The target is an XRE-family HTH domain DNA-binding transcriptional regulator from Anaerocolumna.

Target sequence: MENRVKHLRKVLNLSQKDFGDVLGLRPNTISSIETGKNTLTEQNIKMICGAFQINENWLRNGTGEMYRKPPEIDELTRVVNEIVKSEDVFAKRFLIAYWNLSKENRTVISDFIDKLANNK

Starting minibinder sequence: MKRYRIALRIEINKVDEDVEKLAKEENIEILHKGEYKSTVIKIIDIEDDDEIDLYMKIALEGIKVVNKLREKGVKILEVYPLPIKLKN

Backbone model:
């Protein structure tokens, strides 16, 4: 179990401090978990799996896939993920074009869209 | 500025020699090689104070990686970006 905690941290290129910061744990607590000096509590296991979208069975036993599919959290995240995996050329070109606008021009477009959405 | 580490996790249909070469060139780690499904990950650091700008940058970086993978003839099965907020 402690080997898989260290493996996860290394895959994410996180220091023990940064890994601990995400979990609300101090760096020396992370070090003690990874060396086996501290037993992983049920709360630690749930926090790690929740924070990094890890399958609990993988963390506990090394069985199954390391990552679980994330639950749908919000519409923005879902739409972004769909656009990234999509073969829809127009959606990608729209995102690139919008982002390449100046900040002033993006504001003009977003203000116009807001007016349309509010005034119908 | 807020700092984020994005764990860009991508499920693809295959990892062949061309994909392995691309992965080495682009700092993509192969987490699992399966017959029908393989998983790769790329770590991307983004600094941004605005959540909408953050997700737009995640999408644009994801498109770059996905396009490079598609150029090697792979199919993209799923994309799972995980933003991790780093302490300043």
């Amino acid at each position: 179990m402690e080997n898989r905690v260290k493996h996860l941290r290394k895959v994410l290129n996180l220091s023990q401090k940064d890994f601990g910061d995400v979990l609300g744990l101090r760096p020396n607590t992370i070090s003690s978990i990874e060396t086996g000096k501290n037993t992983l509590t049920e709360q630690n296991i749930k926090m790690i799996c929740g924070a990094f979208q890890i399958n609990e069975n993988w963390l506990r036993n090394g069985t199954g896939e390391m990552y679980r599919k994330p639950p749908e959290i919000d519409e923005l995240t879902r739409v972004v993920n769909e656009i990234v995996k999509s073969e829809d050329v127009f959606a990608k070109r729209f995102l690139i074009a919008y982002w390449n606008l100046s900040k002033e021009n993006r504001t003009v477009i977003s203000d116009f869209i807001d007016k349309l959405a509010n005034n119908k | 500025m807020k700092r984020y580490r994005i764990a860009l996790r991508i499920e693809i249909n295959k990892v062949d020699e061309d994909v392995e070469k691309l992965a080495k060139e682009e700092n993509i780690e192969i987490l699992h090689k399966g017959e029908y499904k393989s998983t790769v990950i790329k770590i991307i650091d983004i600094e941004d104070d605005d959540e909408i700008d953050l997700y737009m940058k995640i999408a644009l970086e994801g498109i770059k990686v996905v396009n490079k993978l598609r150029e090697k003839g792979v199919k993209i099965l799923e994309v799972y970006p995980l933003p991790i907020k780093l302490k300043n």

All structures and binding outcomes described here are computed predictions, not measurements.

## Trial 1: A7->I

The binder substitution A7->I leaves predicted binding about the same. Alanine only grazes target L12, whereas the larger isoleucine rests against it. Other contacts shift, with binder R9 trading a hydrogen bond to target Q53 for one to the backbone of target R68. The starting design remains the reference, the design on which each trial is built and judged.

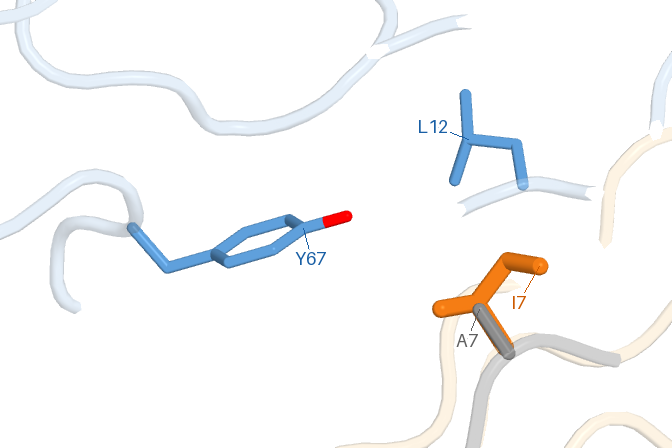
A7->I near target L12 and Y67, with the old side chain gray, the new one orange and target residues blue. Dashes in these pictures mark polar contacts in a single prediction; some don't hold up in repeat predictions, and the text doesn't count them.

## Trial 2: I63->L, Y80->W, L86->F

Together, I63->L, Y80->W and L86->F are expected to hurt binding. In the reference, binder I63 meets target V84 and K92, binder Y80 meets target K69 and P70, and binder L86 meets target D18. The variant cannot be placed reliably on the target, and no single substitution can be blamed.

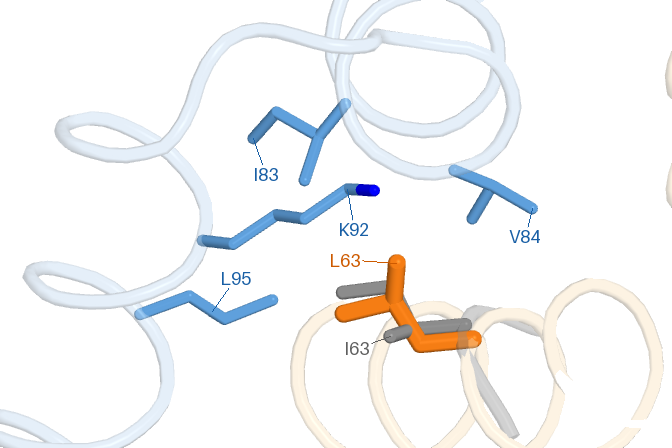
I63->L beside target I83, V84, K92 and L95.

## Trial 3: Y80->V, L82->Q

The pair Y80->V and L82->Q is predicted to strengthen binding. The smaller valine keeps contact with target P70 but loses K69. Glutamine lies against target F52 and Q53, as leucine does, and its amide adds a hydrogen bond to the backbone of target A51. That bond may contribute, although the two effects are not separated. This variant becomes the reference.

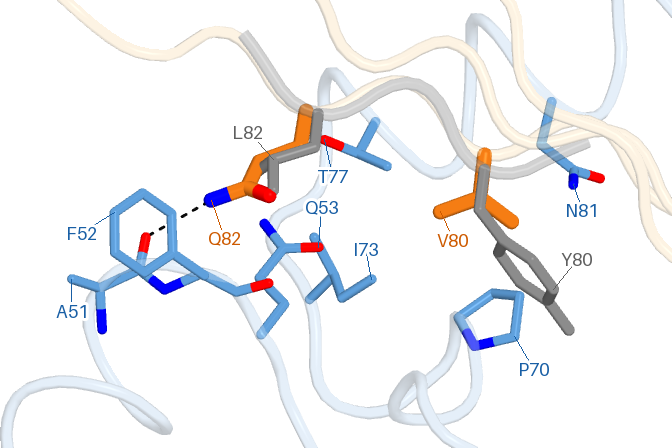
Y80->V and L82->Q with target A51, F52, Q53 and P70.

## Trial 4: L60->Q

L60->Q is predicted to weaken binding sharply. The leucine, on the binder's second helix, sits against a hydrophobic patch formed by target L95, I96 and W99. Glutamine probably offers this patch too little nonpolar surface, though the variant gives no dependable model of the complex.

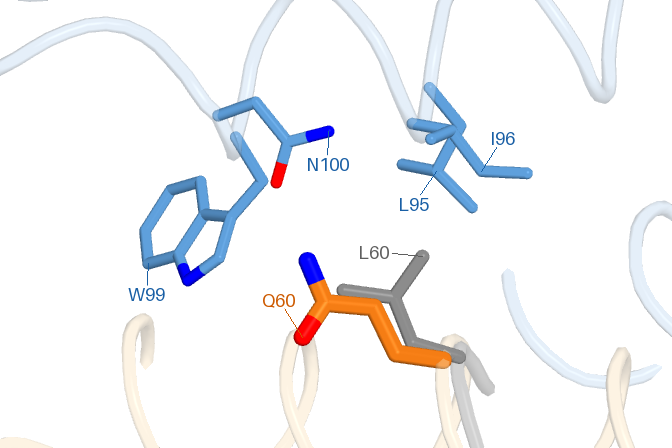
L60->Q facing target L95, I96 and W99.

## Trial 5: R9->K

R9->K is expected to hurt binding. Both side chains reach target Y67 from the binder's first strand, but lysine hydrogen-bonds to target Q53 instead of the R68 backbone. Binder E78 also loses its hydrogen bond to target N81. Since the charge is unchanged, arginine's reach or broad guanidinium group may be what matters.

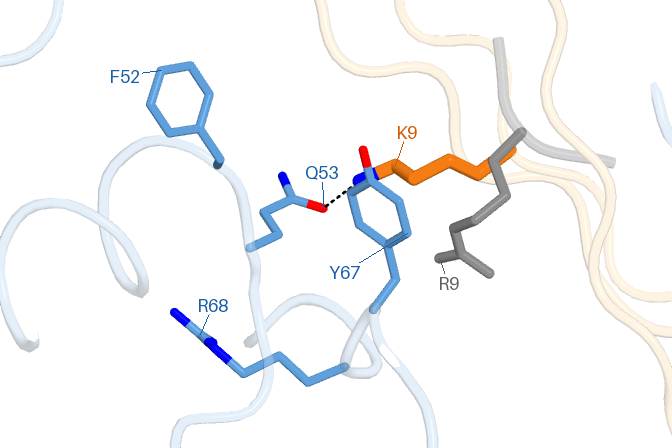
R9->K among target Q53, Y67 and R68.

## Trial 6: I52->Y

With I52->Y, binding is predicted to weaken greatly. Either residue touches target L76, but other contacts along the binder's second helix disappear: E51 with target L76, Y55 with target V80, and V66 with target V84. The bulky ring may disturb how the helix sits.

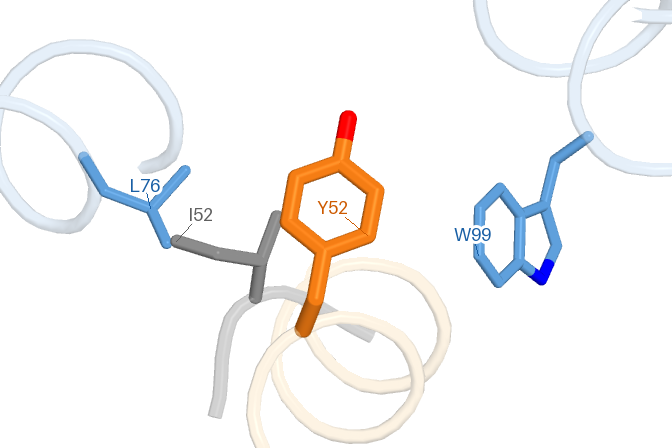
I52->Y near target L76 and W99.

## Trial 7: G62->I, P81->Q

Combining G62->I with P81->Q is expected to hurt binding severely. In the reference, binder G62 just brushes target V84, while binder P81 rests on target T77 and V80. Crowding by isoleucine or a poorly accommodated glutamine could be responsible, but there is no reliable complex to distinguish them.

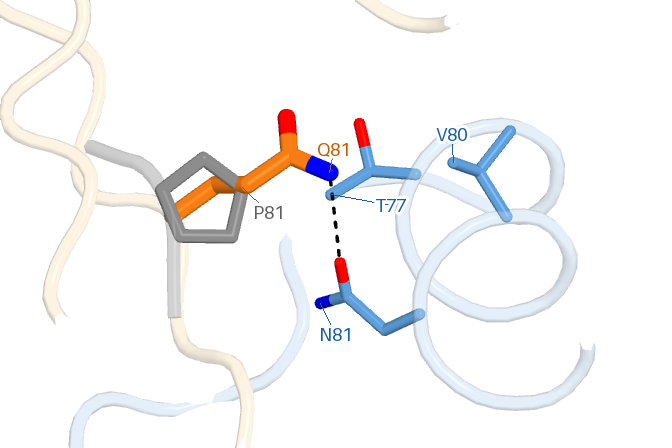
P81->Q beside target T77, V80 and N81.

## Trial 8: R5->A, E11->R

R5->A and E11->R together are predicted to weaken binding substantially. Arginine at binder position 11 turns a like-charge approach to target E65 into a salt bridge, but binder K37 loses its own bridge to that residue. Alanine gives up binder R5's hydrogen bond to the target N13 backbone, and binder E78 loses its bonds to target N81 and K85. These losses appear to outweigh the new charge pair.

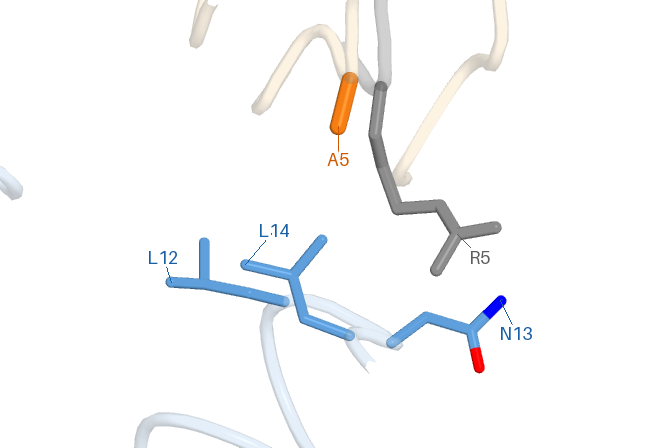
R5->A alongside target L12, N13 and L14.

## Trial 9: I41->A, M56->F

A large weakening of binding is predicted for I41->A with M56->F. On the binder's third strand, alanine loses isoleucine's contact with target V11. Phenylalanine meets target L95, Y98 and W99 just as methionine does. Either the lost hydrophobic contact or the ring's more rigid shape could account for the result.

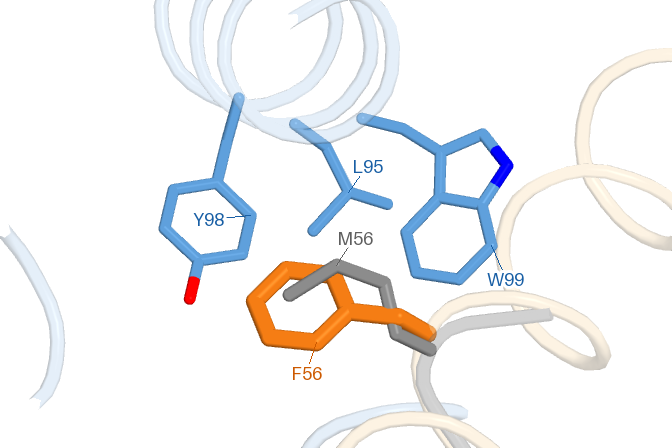
M56->F against target L95, Y98 and W99.

## Trial 10: A7->D, I63->M

A7->D plus I63->M is expected to hurt binding badly. Aspartate would put a charge near hydrophobic target L12, and methionine would replace a branched side chain against target V84 and K92 with a flexible one. The variant's placement is uncertain, so both explanations are tentative.

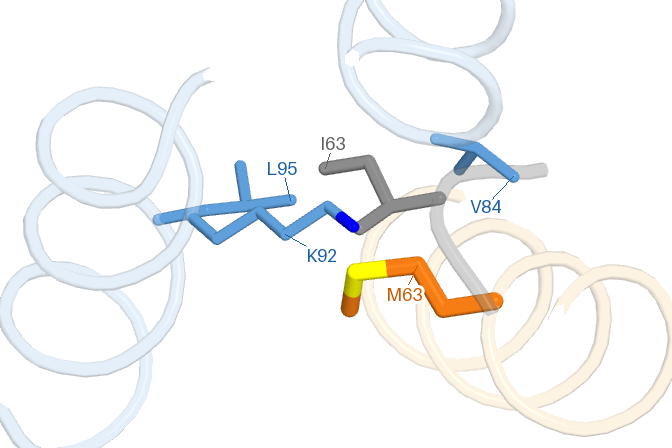
I63->M near target V84, K92 and L95.

## Trial 11: L60->D

L60->D is predicted to weaken binding greatly. No trustworthy bound arrangement emerges. Short, charged aspartate is presumably unable to replace leucine's packing with target L95, I96 and W99, and burying its carboxylate would be costly.

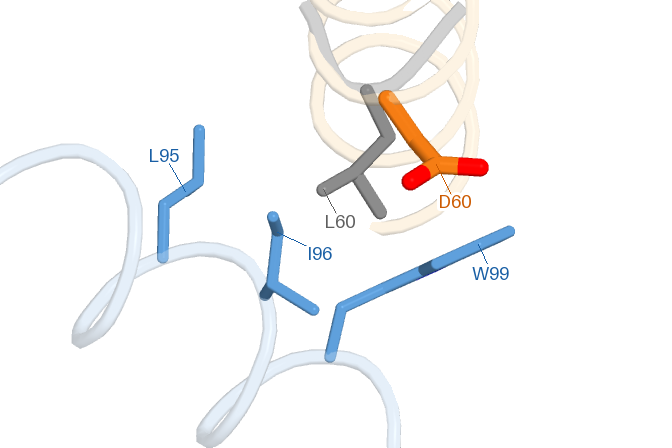
L60->D facing target L95, I96 and W99.

## Trial 12: Y55->V, L77->V

The substitutions Y55->V and L77->V are expected to hurt binding. Valine at binder position 55 retains target V80 but no longer reaches L76, while binder position 77 only skims target K85 with either residue. Binder M56 and K57 also lose contact with target Y98 and W99, respectively. The pattern suggests looser helix packing, without isolating the cause.

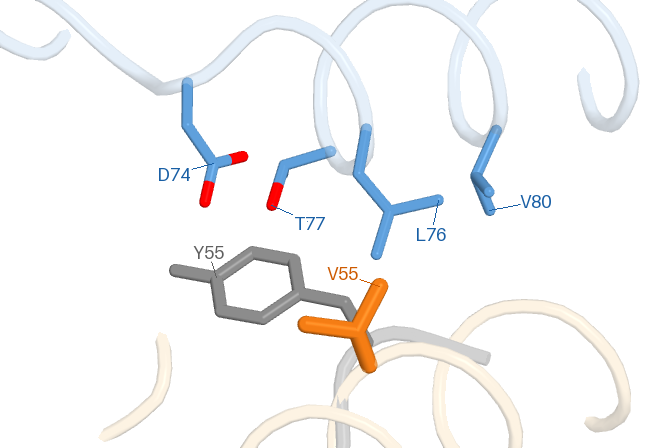
Y55->V with target L76, T77 and V80.

## Trial 13: P81->V

P81->V is predicted to strengthen binding greatly. Proline, on the binder's fourth strand, touches target T77 and V80 but has no backbone NH to donate. Valine keeps the contact with target V80 and makes a backbone hydrogen bond to target N81, which gives up its bonds to binder E78 and V79. Binder Y55 also gains a hydrogen bond to target T77. Freeing the backbone while keeping a compact nonpolar side chain plausibly explains the gain. This variant is the new reference.

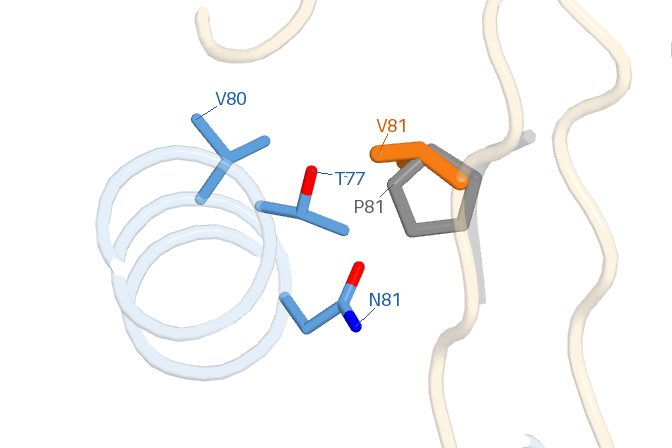
P81->V beside target T77, V80 and N81.

## Trial 14: D50->P, A59->R, L86->A

Making D50->P, A59->R and L86->A at once is expected to hurt binding severely. In the reference, binder D50 has no stable target contact, binder A59 sits against target V80, and binder L86 touches target D18. Arginine may not fit alanine's space, but the variant has no reliable placement, and either loop substitution could contribute.

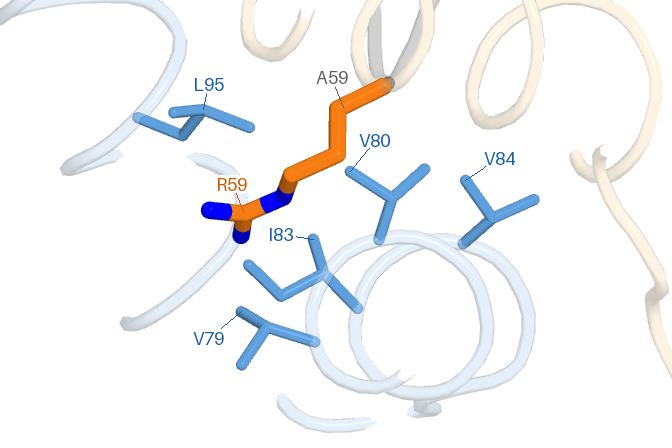
A59->R, laid onto the earlier design's pose, near target V80, I83, V84 and L95.

## Trial 15: Y55->R

Binding is predicted to weaken sharply with Y55->R. Arginine preserves contact with target L76 and V80 and a hydrogen bond to T77, and adds a salt bridge to target D74. However, packing against target T77 is lost, as are binder V81's contact with target V80 and binder D53's bridge to target R106. The aromatic ring seems to fill this site better.

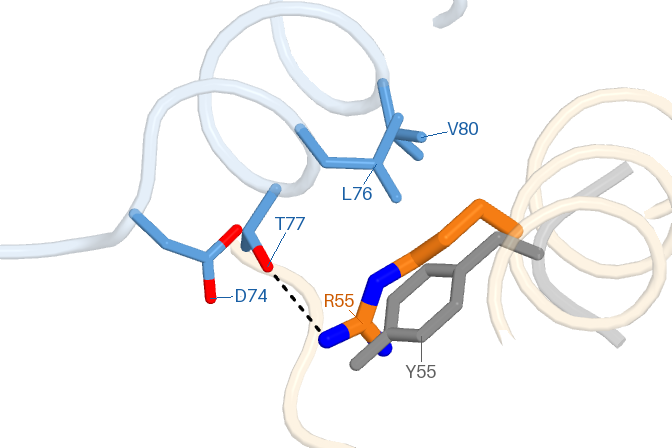
Y55->R among target D74, L76, T77 and V80.

## Trial 16: V79->I

V79->I is expected to hurt binding greatly. Both residues lie against target V84 and K85, but nearby binder V81 loses touch with target V80. The extra carbon may displace the strand, although the contacts hardly explain so large an effect.

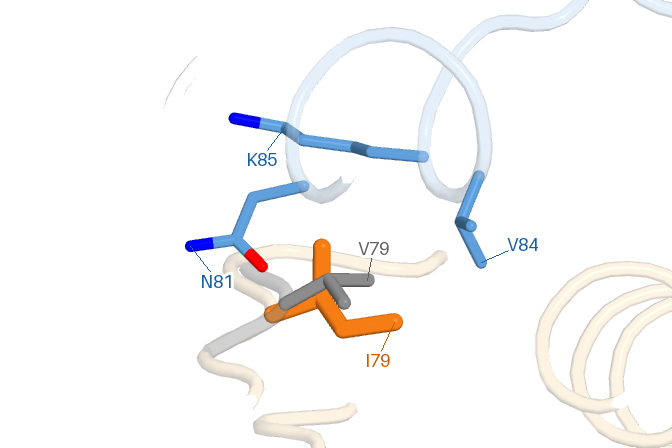
V79->I near target N81, V84 and K85.

## Trial 17: L31->D, K37->F, L60->N

The combination of L31->D, K37->F and L60->N is predicted to weaken binding drastically. Polar residues replace the leucines that cover target V11 and Y67 and target L95, I96 and W99, and phenylalanine cannot reproduce lysine's salt bridge to target E65. Any of these could matter, and the model finds no convincing complex.

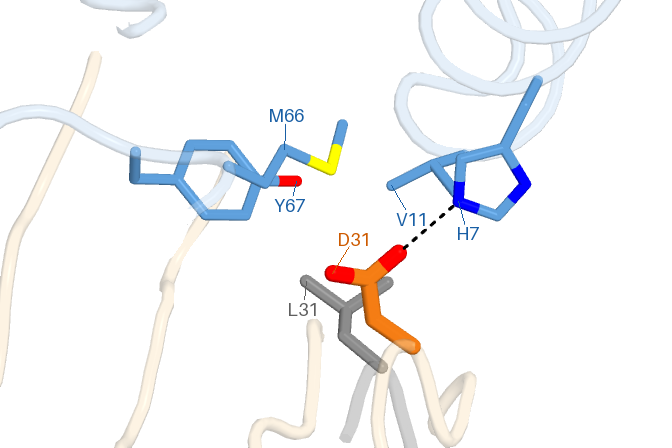
L31->D beside target H7, V11, M66 and Y67.

## Trial 18: I43->V, L60->R, L77->I

I43->V, L60->R and L77->I leave predicted binding essentially unchanged, so the reference stands. Valine still touches target L12, and binder position 77 keeps its backbone hydrogen bond to target K85. Arginine loses target L95 and I96 but stays against W99. Its long chain and flat cationic tip may suit tryptophan in a way that glutamine and aspartate cannot.

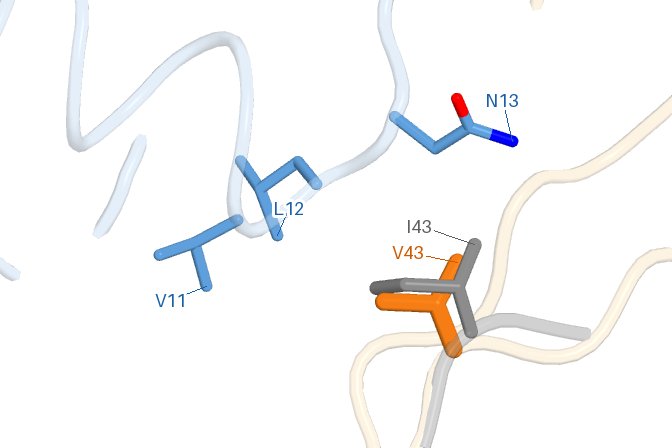
I43->V with target V11, L12 and N13.

## Trial 19: D53->N, N67->D, V80->Y

Together, binder substitutions D53->N, N67->D and V80->Y are expected to help binding. Asparagine stays against target W99 but gives up salt bridges to target K103 and R106. Binder D67 converts a marginal contact with target K92 into a salt bridge, and the restored tyrosine again lies along target K69 and P70. Binder V79 also regains its backbone hydrogen bond to target N81. The gains apparently exceed the losses, though no substitution can be credited alone. All three enter the reference.

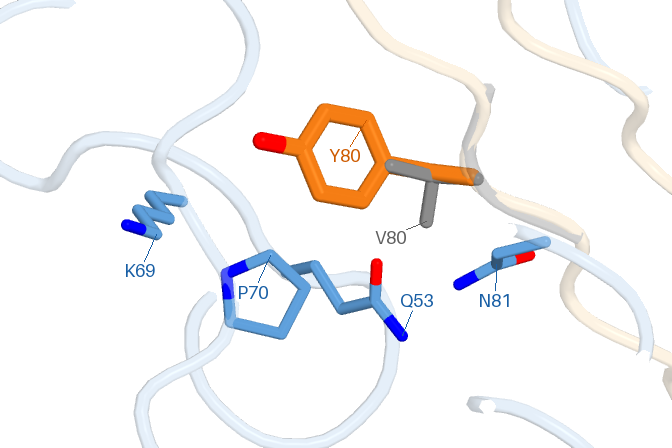
V80->Y near target Q53, K69, P70 and N81.

## The final design and what the target favors

The trial 19 variant is the best overall and is predicted to bind far more strongly than the starting design, from which it differs by D53->N, N67->D, P81->V and L82->Q.

Final sequence: MKRYRIALRIEINKVDEDVEKLAKEENIEILHKGEYKSTVIKIIDIEDDDEINLYMKIALEGIKVVDKLREKGVKILEVYVQPIKLKN

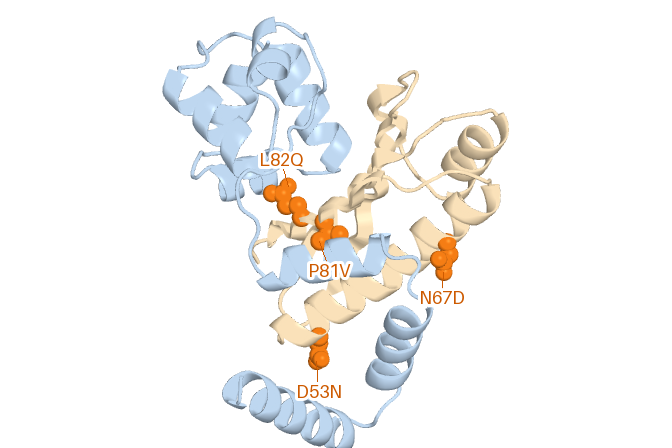
The whole final complex, with the target pale blue, the binder pale orange and side chains that differ from the start as orange spheres.

The predictions favor a largely nonpolar face on the binder's second helix. Binder I52 and aromatic Y55 meet target L76, small A59 meets target V80, and M56 and L60 cover target L95 and W99. Arginine appears tolerable at binder position 60, at least in combination, whereas glutamine and aspartate are strongly disfavored.

On the binder's fourth strand, they favor valine at both 79 and 81, with backbones available to hydrogen-bond to target N81. P81->V is the clearest individual gain. Binder D67, pairing with target K92, and binder Q82, bonding to the target A51 backbone, are supported only in combinations, as is binder Y80. Across the rest of the binder's sheet, the predictions favor keeping R9 and, less certainly, hydrogen-bonding R5, positive K37 and hydrophobic L31 and I41.

The changes to avoid, by these predictions, are added bulk at binder positions 52 and 79, short polar side chains against the target's hydrophobic patches, and new salt bridges that come at the cost of existing packing or hydrogen bonds.